# Side-chain swaps in a nanobody against a YpoC-like domain

A binder that lies across helices studded with both charged and aromatic side chains has two jobs: it must find partners for the charges and cover the greasy surface between them. That was the problem posed by this site on a YpoC-like domain-containing protein from Bacillaceae. All structures and binding effects described here were computed, not measured.

Target sequence: MELHVPFALDHPFFHELIKSPLVITADITLFSNEISHYSGRGGKRPWNEPRQSVQSLYSGWVGLEEEISEAFKKRDKSAIRASMRKGTGLFLHLLFWSNGQAVTLARFPDISGLTVKPANCGERIQFLVDRPELFHSFIQLRELMDEQYKHFLVNLTKKK

Starting nanobody (VHH): QVQLQESGGGLVQAGGSLRLSCAGSGRTSSIDRMAWFRQAPGKEREFVSSINLGSGIIVYRDSVKGRFTIARDNAANAVYLQMNSLKPEDTAVYYCAARSYDEPYVYWGQGTQVTVSS

Computed backbone of the complex, before any changes:
Amino acid sequence: MELHVPFALDHPFFHELIKSPLVITADITLFSNEISHYSGRGGKRPWNEPRQSVQSLYSGWVGLEEEISEAFKKRDKSAIRASMRKGTGLFLHLLFWSNGQAVTLARFPDISGLTVKPANCGERIQFLVDRPELFHSFIQLRELMDEQYKHFLVNLTKKK
Amino acid sequence: QVQLQESGGGLVQAGGSLRLSCAGSGRTSSIDRMAWFRQAPGKEREFVSSINLGSGIIVYRDSVKGRFTIARDNAANAVYLQMNSLKPEDTAVYYCAARSYDEPYVYWGQGTQVTVSS
């Protein structure tokens, strides 16, 4: 079966992740919910329930960070690229779902329409896509993950 | 270099409790997150819980939320995992892990066995 990638998700860097998706929970698989959404099919919309779904994404990041760390420790360039692609894709889900929106790559790296985001987020995510193999990129990804989750938690308390 | 030592594992009946400890030694000043992972025989190692030492943010795997509690003891330079309402599926070797903000490495302890009998 040939995989059809909606325009909203058609970015070359992420094609392998859409082809071989990262499962976070039984109900959350990266890009799968977005593919159904943009294809007009029914299905779950975890971005409409961010309190639970964003926590699940961040929990998945803590596990994935170990995989990335091992790849860098071994200096395994192929594993670094593959795992950093997973991490970058996971960050995009954390970012958009924190804002109650499905992931879109149509204007990548422009995310100016999102209110809950790290400083300089667009420039920083573009760098991850441009240079996924760098140790600096891994440190940047860790910072983005921690910053975004902290912003999300703070935003939740303000909505009470 | 960071050395991590787990303790507190053992055999317990379903419904019981155990408290795991992780003590860090060596170059610990750069450590910004401590975590617990577990690995059952024939399965991949899986995340259990973490605590960010700067922000205090705590995360749990969904299957342990409400049953397990992670906490730090700044006076003892230790991180604990209180495990309540244990189930046979919680049986695993539990590993402490530490993240350094200035290195790509995650440091691991040797692990401590937790066995929950039905």
């Amino acid at each position: 079966m040939e995989l059809h990638v909606p325009f909203a998700l058609d970015h070359p860097f992420f094609h392998e992740l859409i082809k071989s998706p990262l499962v976070i929970t039984a109900d959350i698989t990266l890009f799968s919910n977005e593919i159904s959404h943009y294809s007009g099919r029914g299905g779950k919309r975890p971005w409409n329930e961010p309190r639970q779904s964003v926590q699940s994404l961040y929990s998945g990041w803590v596990g994935l960070e170990e995989e990335i760390s091992e790849a860098f420790k071994k200096r395994d360039k192929s594993a670094i690229r593959a795992s950093m692609r997973k991490g970058t894709g996971l960050f995009l889900h954390l970012l958009f779902w924190s804002n109650g929106q499905a992931v879109t790559l149509a204007r990548f790296p422009d995310i100016s329409g999102l209110t809950v985001k790290p400083a300089n987020c667009g420039e920083r995510i573009q760098f991850l896509v441009d240079r996924p193999e760098l140790f600096h990129s891994f440190i940047q990804l860790r910072e983005l993950m921690d910053e975004q989750y902290k912003h999300f938690l703070v935003n939740l308390t303000k909505k009470k | 270099q960071v050395q991590l030592q787990e303790s507190g594992g053992g055999l317990v009946q379903a419904g019981g409790s155990l408290r795991l400890s992780c003590a860090g030694s060596g170059r610990t000043s750069s450590i910004d997150r401590m975590a617990w992972f577990r690995q059952a025989p024939g399965k991949e190692r899986e995340f259990v819980s973490s605590i960010n030492l700067g922000s205090g943010i705590i995360v749990y795997r969904d299957s342990v939320k409400g049953r397990f509690t992670i906490a730090r003891d700044n006076a003892a330079n230790a991180v604990y995992l209180q495990m309540n309402s244990l189930k046979p599926e919680d049986t695993a070797v539990y590993y402490c892990a530490a993240r350094s903000y200035d290195e790509p490495y995650v440091y691991w302890g040797q692990g401590t066995q937790v066995t929950v009998s039905s």

Numbering runs sequentially along each chain, without an antibody scheme. Every swap was made in the binder, and each variant was built from and compared with the reference, the best design up to that point.

## D102L + V106L

In CDR3, D102 had no steady contact, while V106 made a backbone hydrogen bond to target S69. According to the structural model, the pair increased binding.

L106 packed against target E66, and L102 found no steady partner. The longer side chain at 106 may have covered more surface, though removing a charge at 102 could also have helped. This variant became the reference.

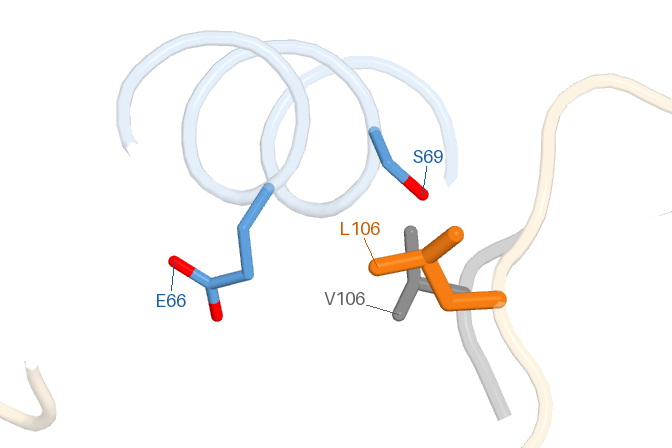
V106L beside target E66 and S69, with the old side chain gray, the new one orange and target residues blue. Only one of the repeated predictions is pictured each time, with dashes for its possible hydrogen bonds; the text goes by what most predictions agree on, which may be fewer bonds.

## G54N + P104V

G54 in CDR2 made no lasting contact. P104 in CDR3 rested on target F138 and formed backbone hydrogen bonds to target S69 and R142. Relative to the reference, these swaps gave an about equivalent predicted binder.

N54 stayed clear of the target. V104 added packing on target F135 and I139 but lost the bond to R142, so gain and loss may have cancelled. The reference was unchanged.

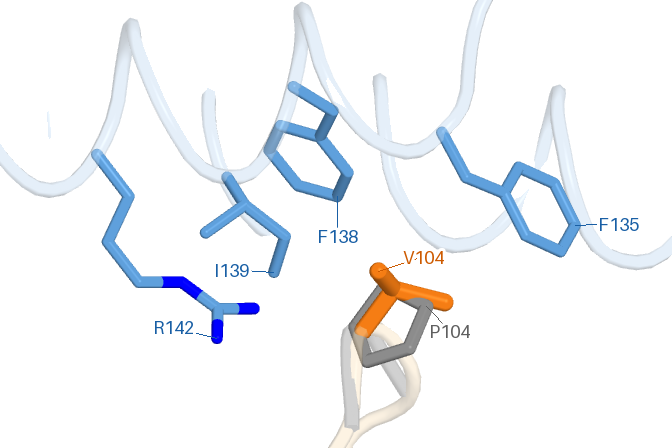
P104V with target F135, F138, I139 and R142.

## I58T + P104V + Y105L

I58 in CDR2 had no steady contact, P104 sat as before, and Y105 in CDR3 lay against target F72, K73 and F135. Introducing the three swaps brought a predicted improvement in binding.

V104 now packed on target F72, F135, F138 and I139, while L105 kept only K73 and T58 made no steady contact. Since P104V had brought no gain alongside G54N, the smaller neighbor at 105 perhaps let valine settle into this hydrophobic patch. All three swaps entered the reference.

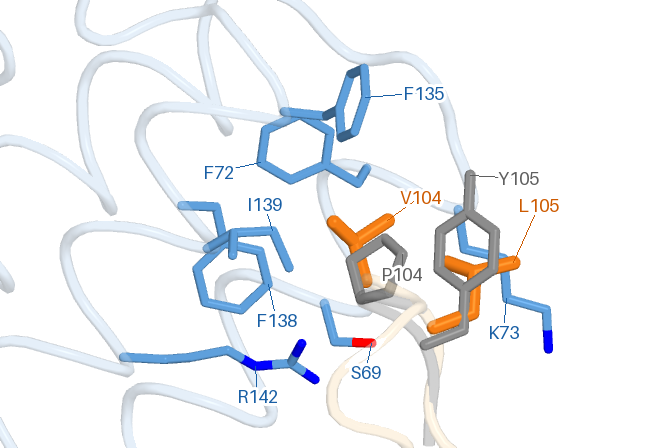
P104V and Y105L with target S69, F72, K73, F135, F138, I139 and R142.

## I57M + V104N + L105T

I57 in CDR2 packed on target Y149, K150 and L153, V104 occupied the hydrophobic patch, and L105 leaned on target K73. With these swaps, the binder was expected to bind far less avidly.

M57 traded target K150 for Y58, N104 lost target I139, and T105 only grazed the surface. Binder L106 also lost its backbone bond to target S69. Placing a polar amide among phenylalanines was plausibly costly, but no swap was tested alone. The reference stood.

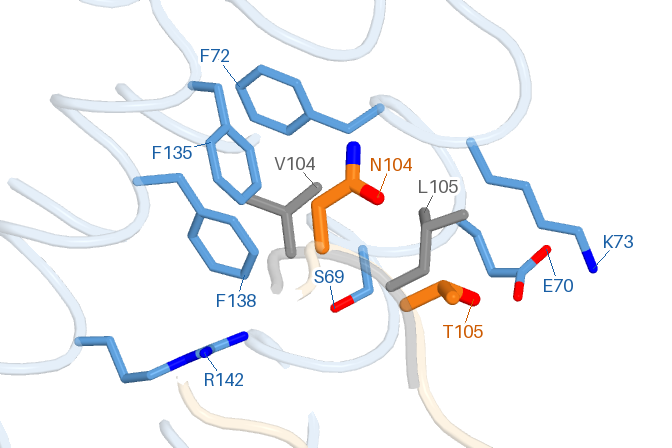
V104N and L105T near target S69, F72, K73, F135 and F138.

## R99K + V104L

R99 in CDR3 formed salt bridges with target E65 and D146 and packed against target R142 despite their like charge. V104 sat in the hydrophobic patch. The model indicated a much weaker interface.

No reliable binding pose emerged, even though both swaps were conservative. Lysine may have been unable to span two carboxylates as arginine's broad guanidinium did, or leucine may have crowded the patch. Neither was kept.

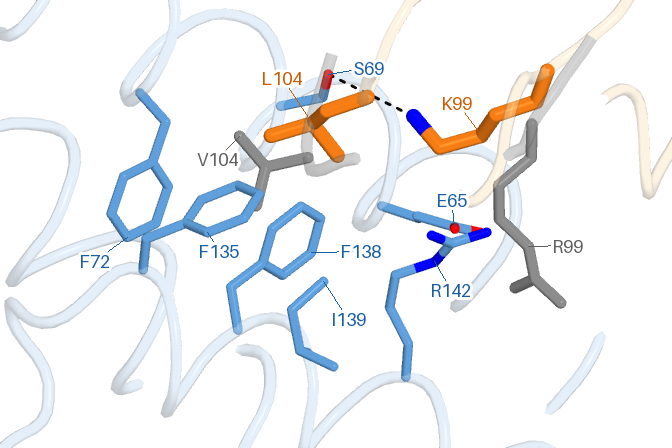
V104L and R99K with target E65, F72, F135, F138, I139 and R142.

## I57M + E103A

I57 lay on target Y149, K150 and L153, and E103 in CDR3 made a backbone hydrogen bond to target R142. According to the structural model, these swaps sharply decreased binding.

A103 preserved that bond. As in the earlier I57M variant, methionine exchanged target K150 for Y58, and binder L106 lost its bond to target S69. The repetition cast suspicion on the flexible methionine, although removing a negative charge near target R142 could also have mattered. The variant was discarded.

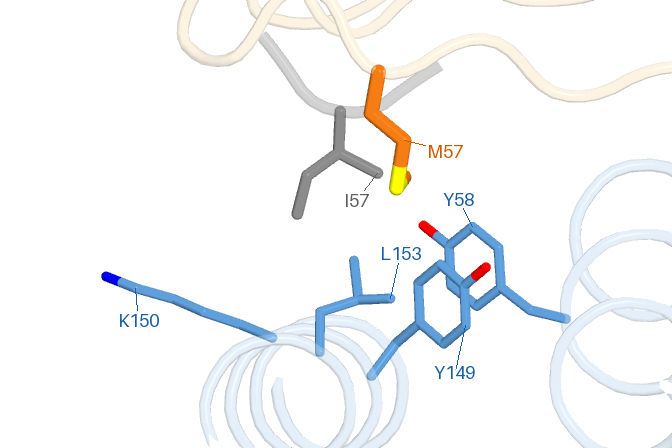
I57M with target Y58, Y149, K150 and L153.

## I57D + R99M + V104D

I57 and V104 each covered a hydrophobic patch, while R99 paired with target E65 and D146. Relative to the reference, this was predicted to be a far poorer binder.

The model could not place it with confidence. Methionine cannot form salt bridges, and aspartate is expensive to bury against nonpolar surface, so any of the swaps might have been responsible. None was carried forward.

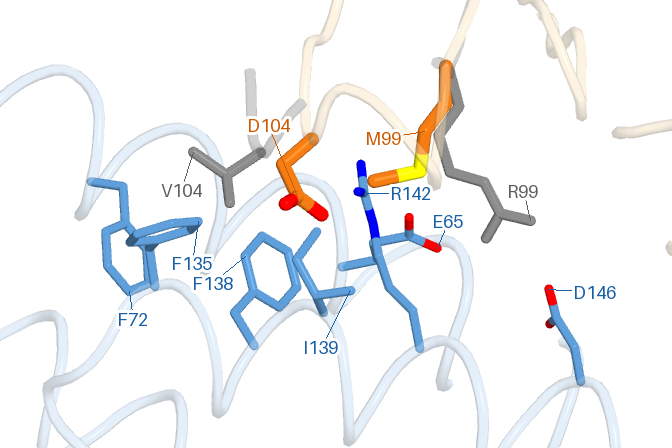
V104D and R99M, laid onto the earlier design's pose, with target E65, F72, F135, F138 and D146.

## V59L + V104D + L105E

V59 in CDR2 packed on target Y58 and S59, V104 on the phenylalanine-rich patch, and L105 on target K73. Introducing these swaps produced a steep decline in computed binding.

Of the four hydrophobic target partners, D104 retained only F135. E105 still packed on target K73 but formed no salt bridge. L59 reached target Q55 and Y149, while binder I57 lost Y149 and two framework contacts disappeared. Charge in the patch and crowding at 59 were both plausible causes. The reference remained.

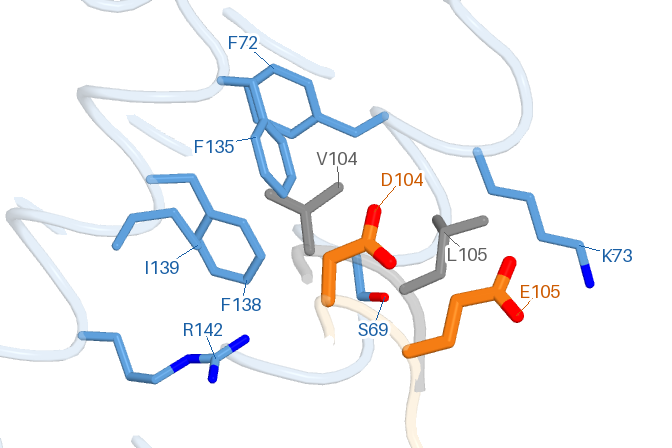
V104D and L105E with target F72, K73, F135, F138 and I139.

## S50N + S100N

S50 in CDR2 just brushed target V62, and S100 in CDR3 bonded through its backbone to target R142. With two asparagines in their place, the binder was predicted to bind less avidly.

N50 packed on target V62, but N100 lost the hydrogen bond. That loss, or pressing a polar amide against valine, may have outweighed the added contact. Both swaps were dropped.

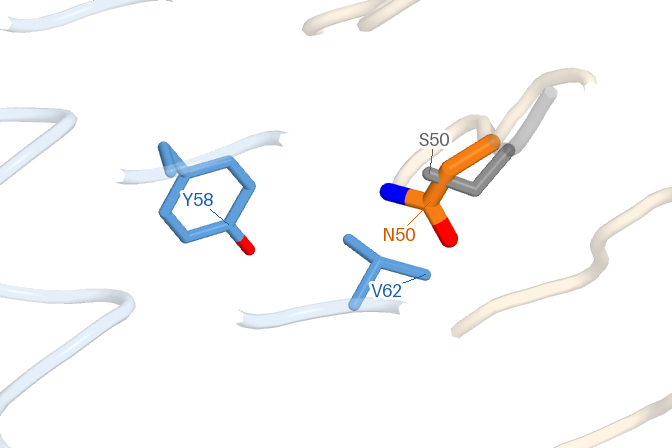
S50N beside target Y58 and V62.

## R33P + I57E + Y101F

R33 in CDR1 formed a salt bridge with target E65, I57 covered target Y149, K150 and L153, and Y101 in CDR3 skimmed target I139. The model pointed to a greatly weakened interface.

No dependable pose was found. Proline removed a charge partner and restricted the backbone, while glutamate put a charge on largely nonpolar surface. Either seemed a likelier cause than losing the hydroxyl at 101. The reference was retained.

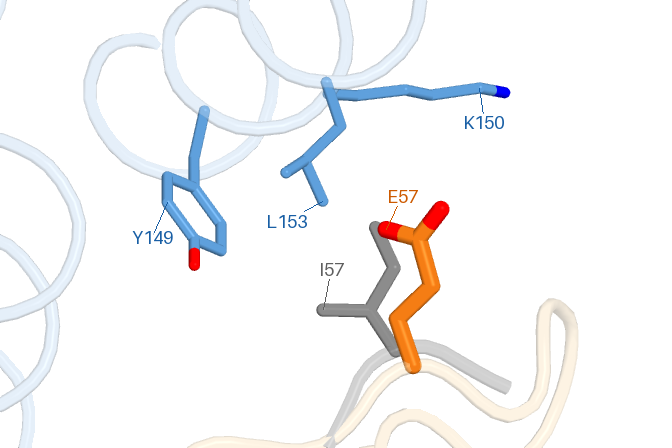
I57E, laid onto the earlier design's pose, with target Y149, K150 and L153.

## S50A + S100V + Y101E

S50 lightly touched target V62, S100 held its backbone bond to target R142, and Y101 grazed target I139. According to the structural model, this combination increased binding.

A50 remained a marginal contact, V100 kept the bond, and E101 just reached target R142. An unfavorable approach between binder D32 and target D146 disappeared. Better electrostatics may have helped, but these small contact changes did not clearly explain the gain. This variant became the reference.

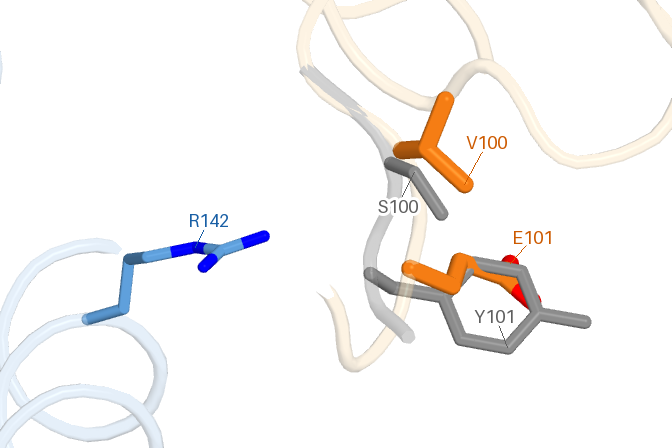
S100V and Y101E beside target R142.

## R33P + L105G

R33 paired with target E65, and L105 now packed on target F72 as well as K73. Relative to the reference, the swaps made a much poorer predicted binder.

As with the previous R33P variant, no convincing pose emerged. This suggested a need for the salt bridge or for a proline-free backbone at 33, although glycine also removed packing and could have loosened CDR3. Neither swap was adopted.

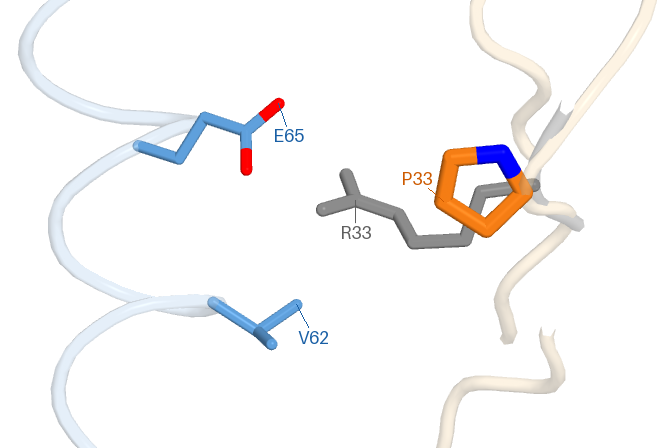
R33P, laid onto the earlier design's pose, with target V62 and E65.

## V59Y + E101Y + E103I

V59 sat against target Y58 and S59, E101 lay at the edge of target R142, and E103 bonded to that arginine through its backbone. Introducing these swaps led to a large predicted decline in binding.

I103 kept the bond and Y101 grazed target E143. Y59 reached target Y149, while binder I57 lost target Y149 and K150, and binder V104 lost target F72. As with V59L, a larger residue seemed to displace I57, but removing two acids near target R142 may also have hurt. The reference held.

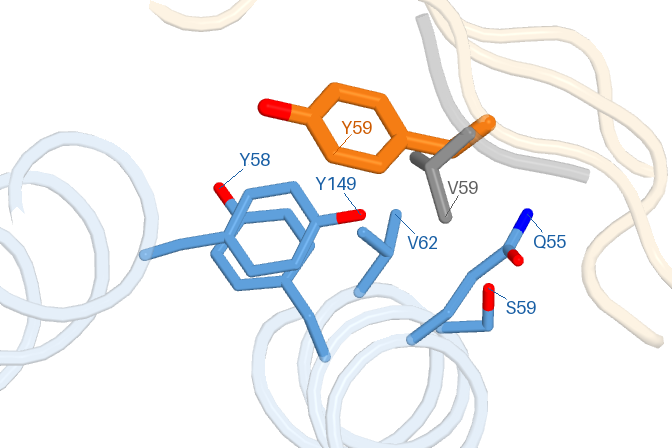
V59Y with target Q55, Y58, S59, V62 and Y149.

## I57V + L106F

I57 covered target Y149, K150 and L153, while L106 packed on target E66 and bonded to target S69. With these swaps, the binder was expected to bind much as before.

V57 gave up only K150, and F106 packed on target E65, E66 and S69 without the hydrogen bond. Both positions apparently tolerated these hydrophobic substitutes, unless opposing effects cancelled. The reference did not change.

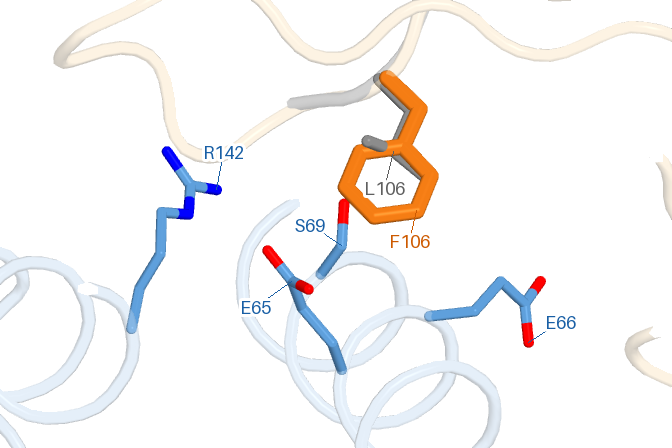
L106F with target E65, E66, S69 and R142.

## S55D + L102D + V104P

S55 in CDR2 had no steady contact, L102 skimmed target F135, I139 and R142, and V104 filled the hydrophobic patch. The model left the interface about as strong as before.

P104 lost target F72 and I139 but regained the backbone bond to target R142. D102 came near the like-charged target E143, D55 grazed target K150, and binder N52 gained a hydrogen bond to target Y58. The exchanges seemed to balance, and the reference stayed.

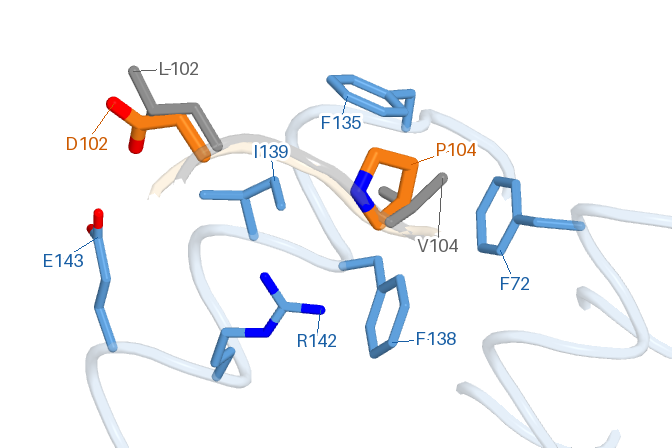
V104P and L102D with target F72, F135, F138, I139, R142 and E143.

## The resulting design

The best design carried S50A + I58T + S100V + Y101E + D102L + P104V + Y105L + V106L. It was predicted to bind far better than the starting nanobody, with a confidently modelled interface.

Final sequence: QVQLQESGGGLVQAGGSLRLSCAGSGRTSSIDRMAWFRQAPGKEREFVSAINLGSGITVYRDSVKGRFTIARDNAANAVYLQMNSLKPEDTAVYYCAARVELEVLLYWGQGTQVTVSS

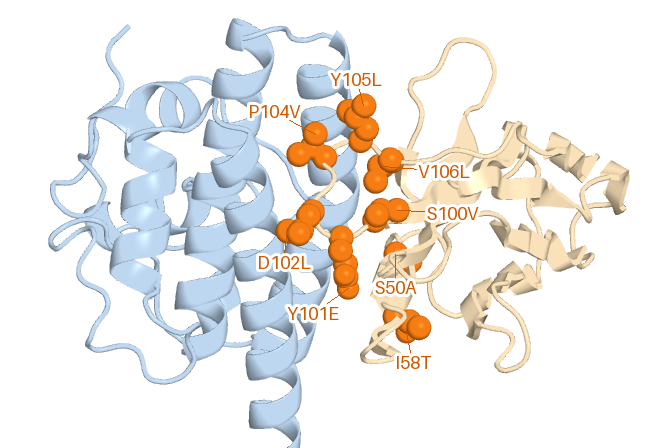
The final complex, with the target pale blue, the binder pale orange and side chains that differ from the start shown as orange spheres.

## What this target wants

Because swaps always came in groups, these preferences are inferences. The predictions favored arginines facing the target's acids: binder R33 against E65, R99 against E65 and D146, and the unchanged framework R45 against E66 and E70. Framework F37, F47 and W108 supplied packing along the same target helix.

They also favored compact nonpolar residues on two patches. Binder position 104 suited valine, or proline, against target F135 and F138, with leucine beside it at 105. Position 57 suited isoleucine or valine against target Y149 and L153. Leucine or phenylalanine served at 106, and the best design kept backbone bonds from 100 and 103 to target R142, with glutamates at 101 and 103.

The predictions disfavored variants with polar or charged residues at 104, acids or methionine at 57, larger side chains at 59, asparagines at 50 and 100, proline at 33, or a replacement for R99, even lysine.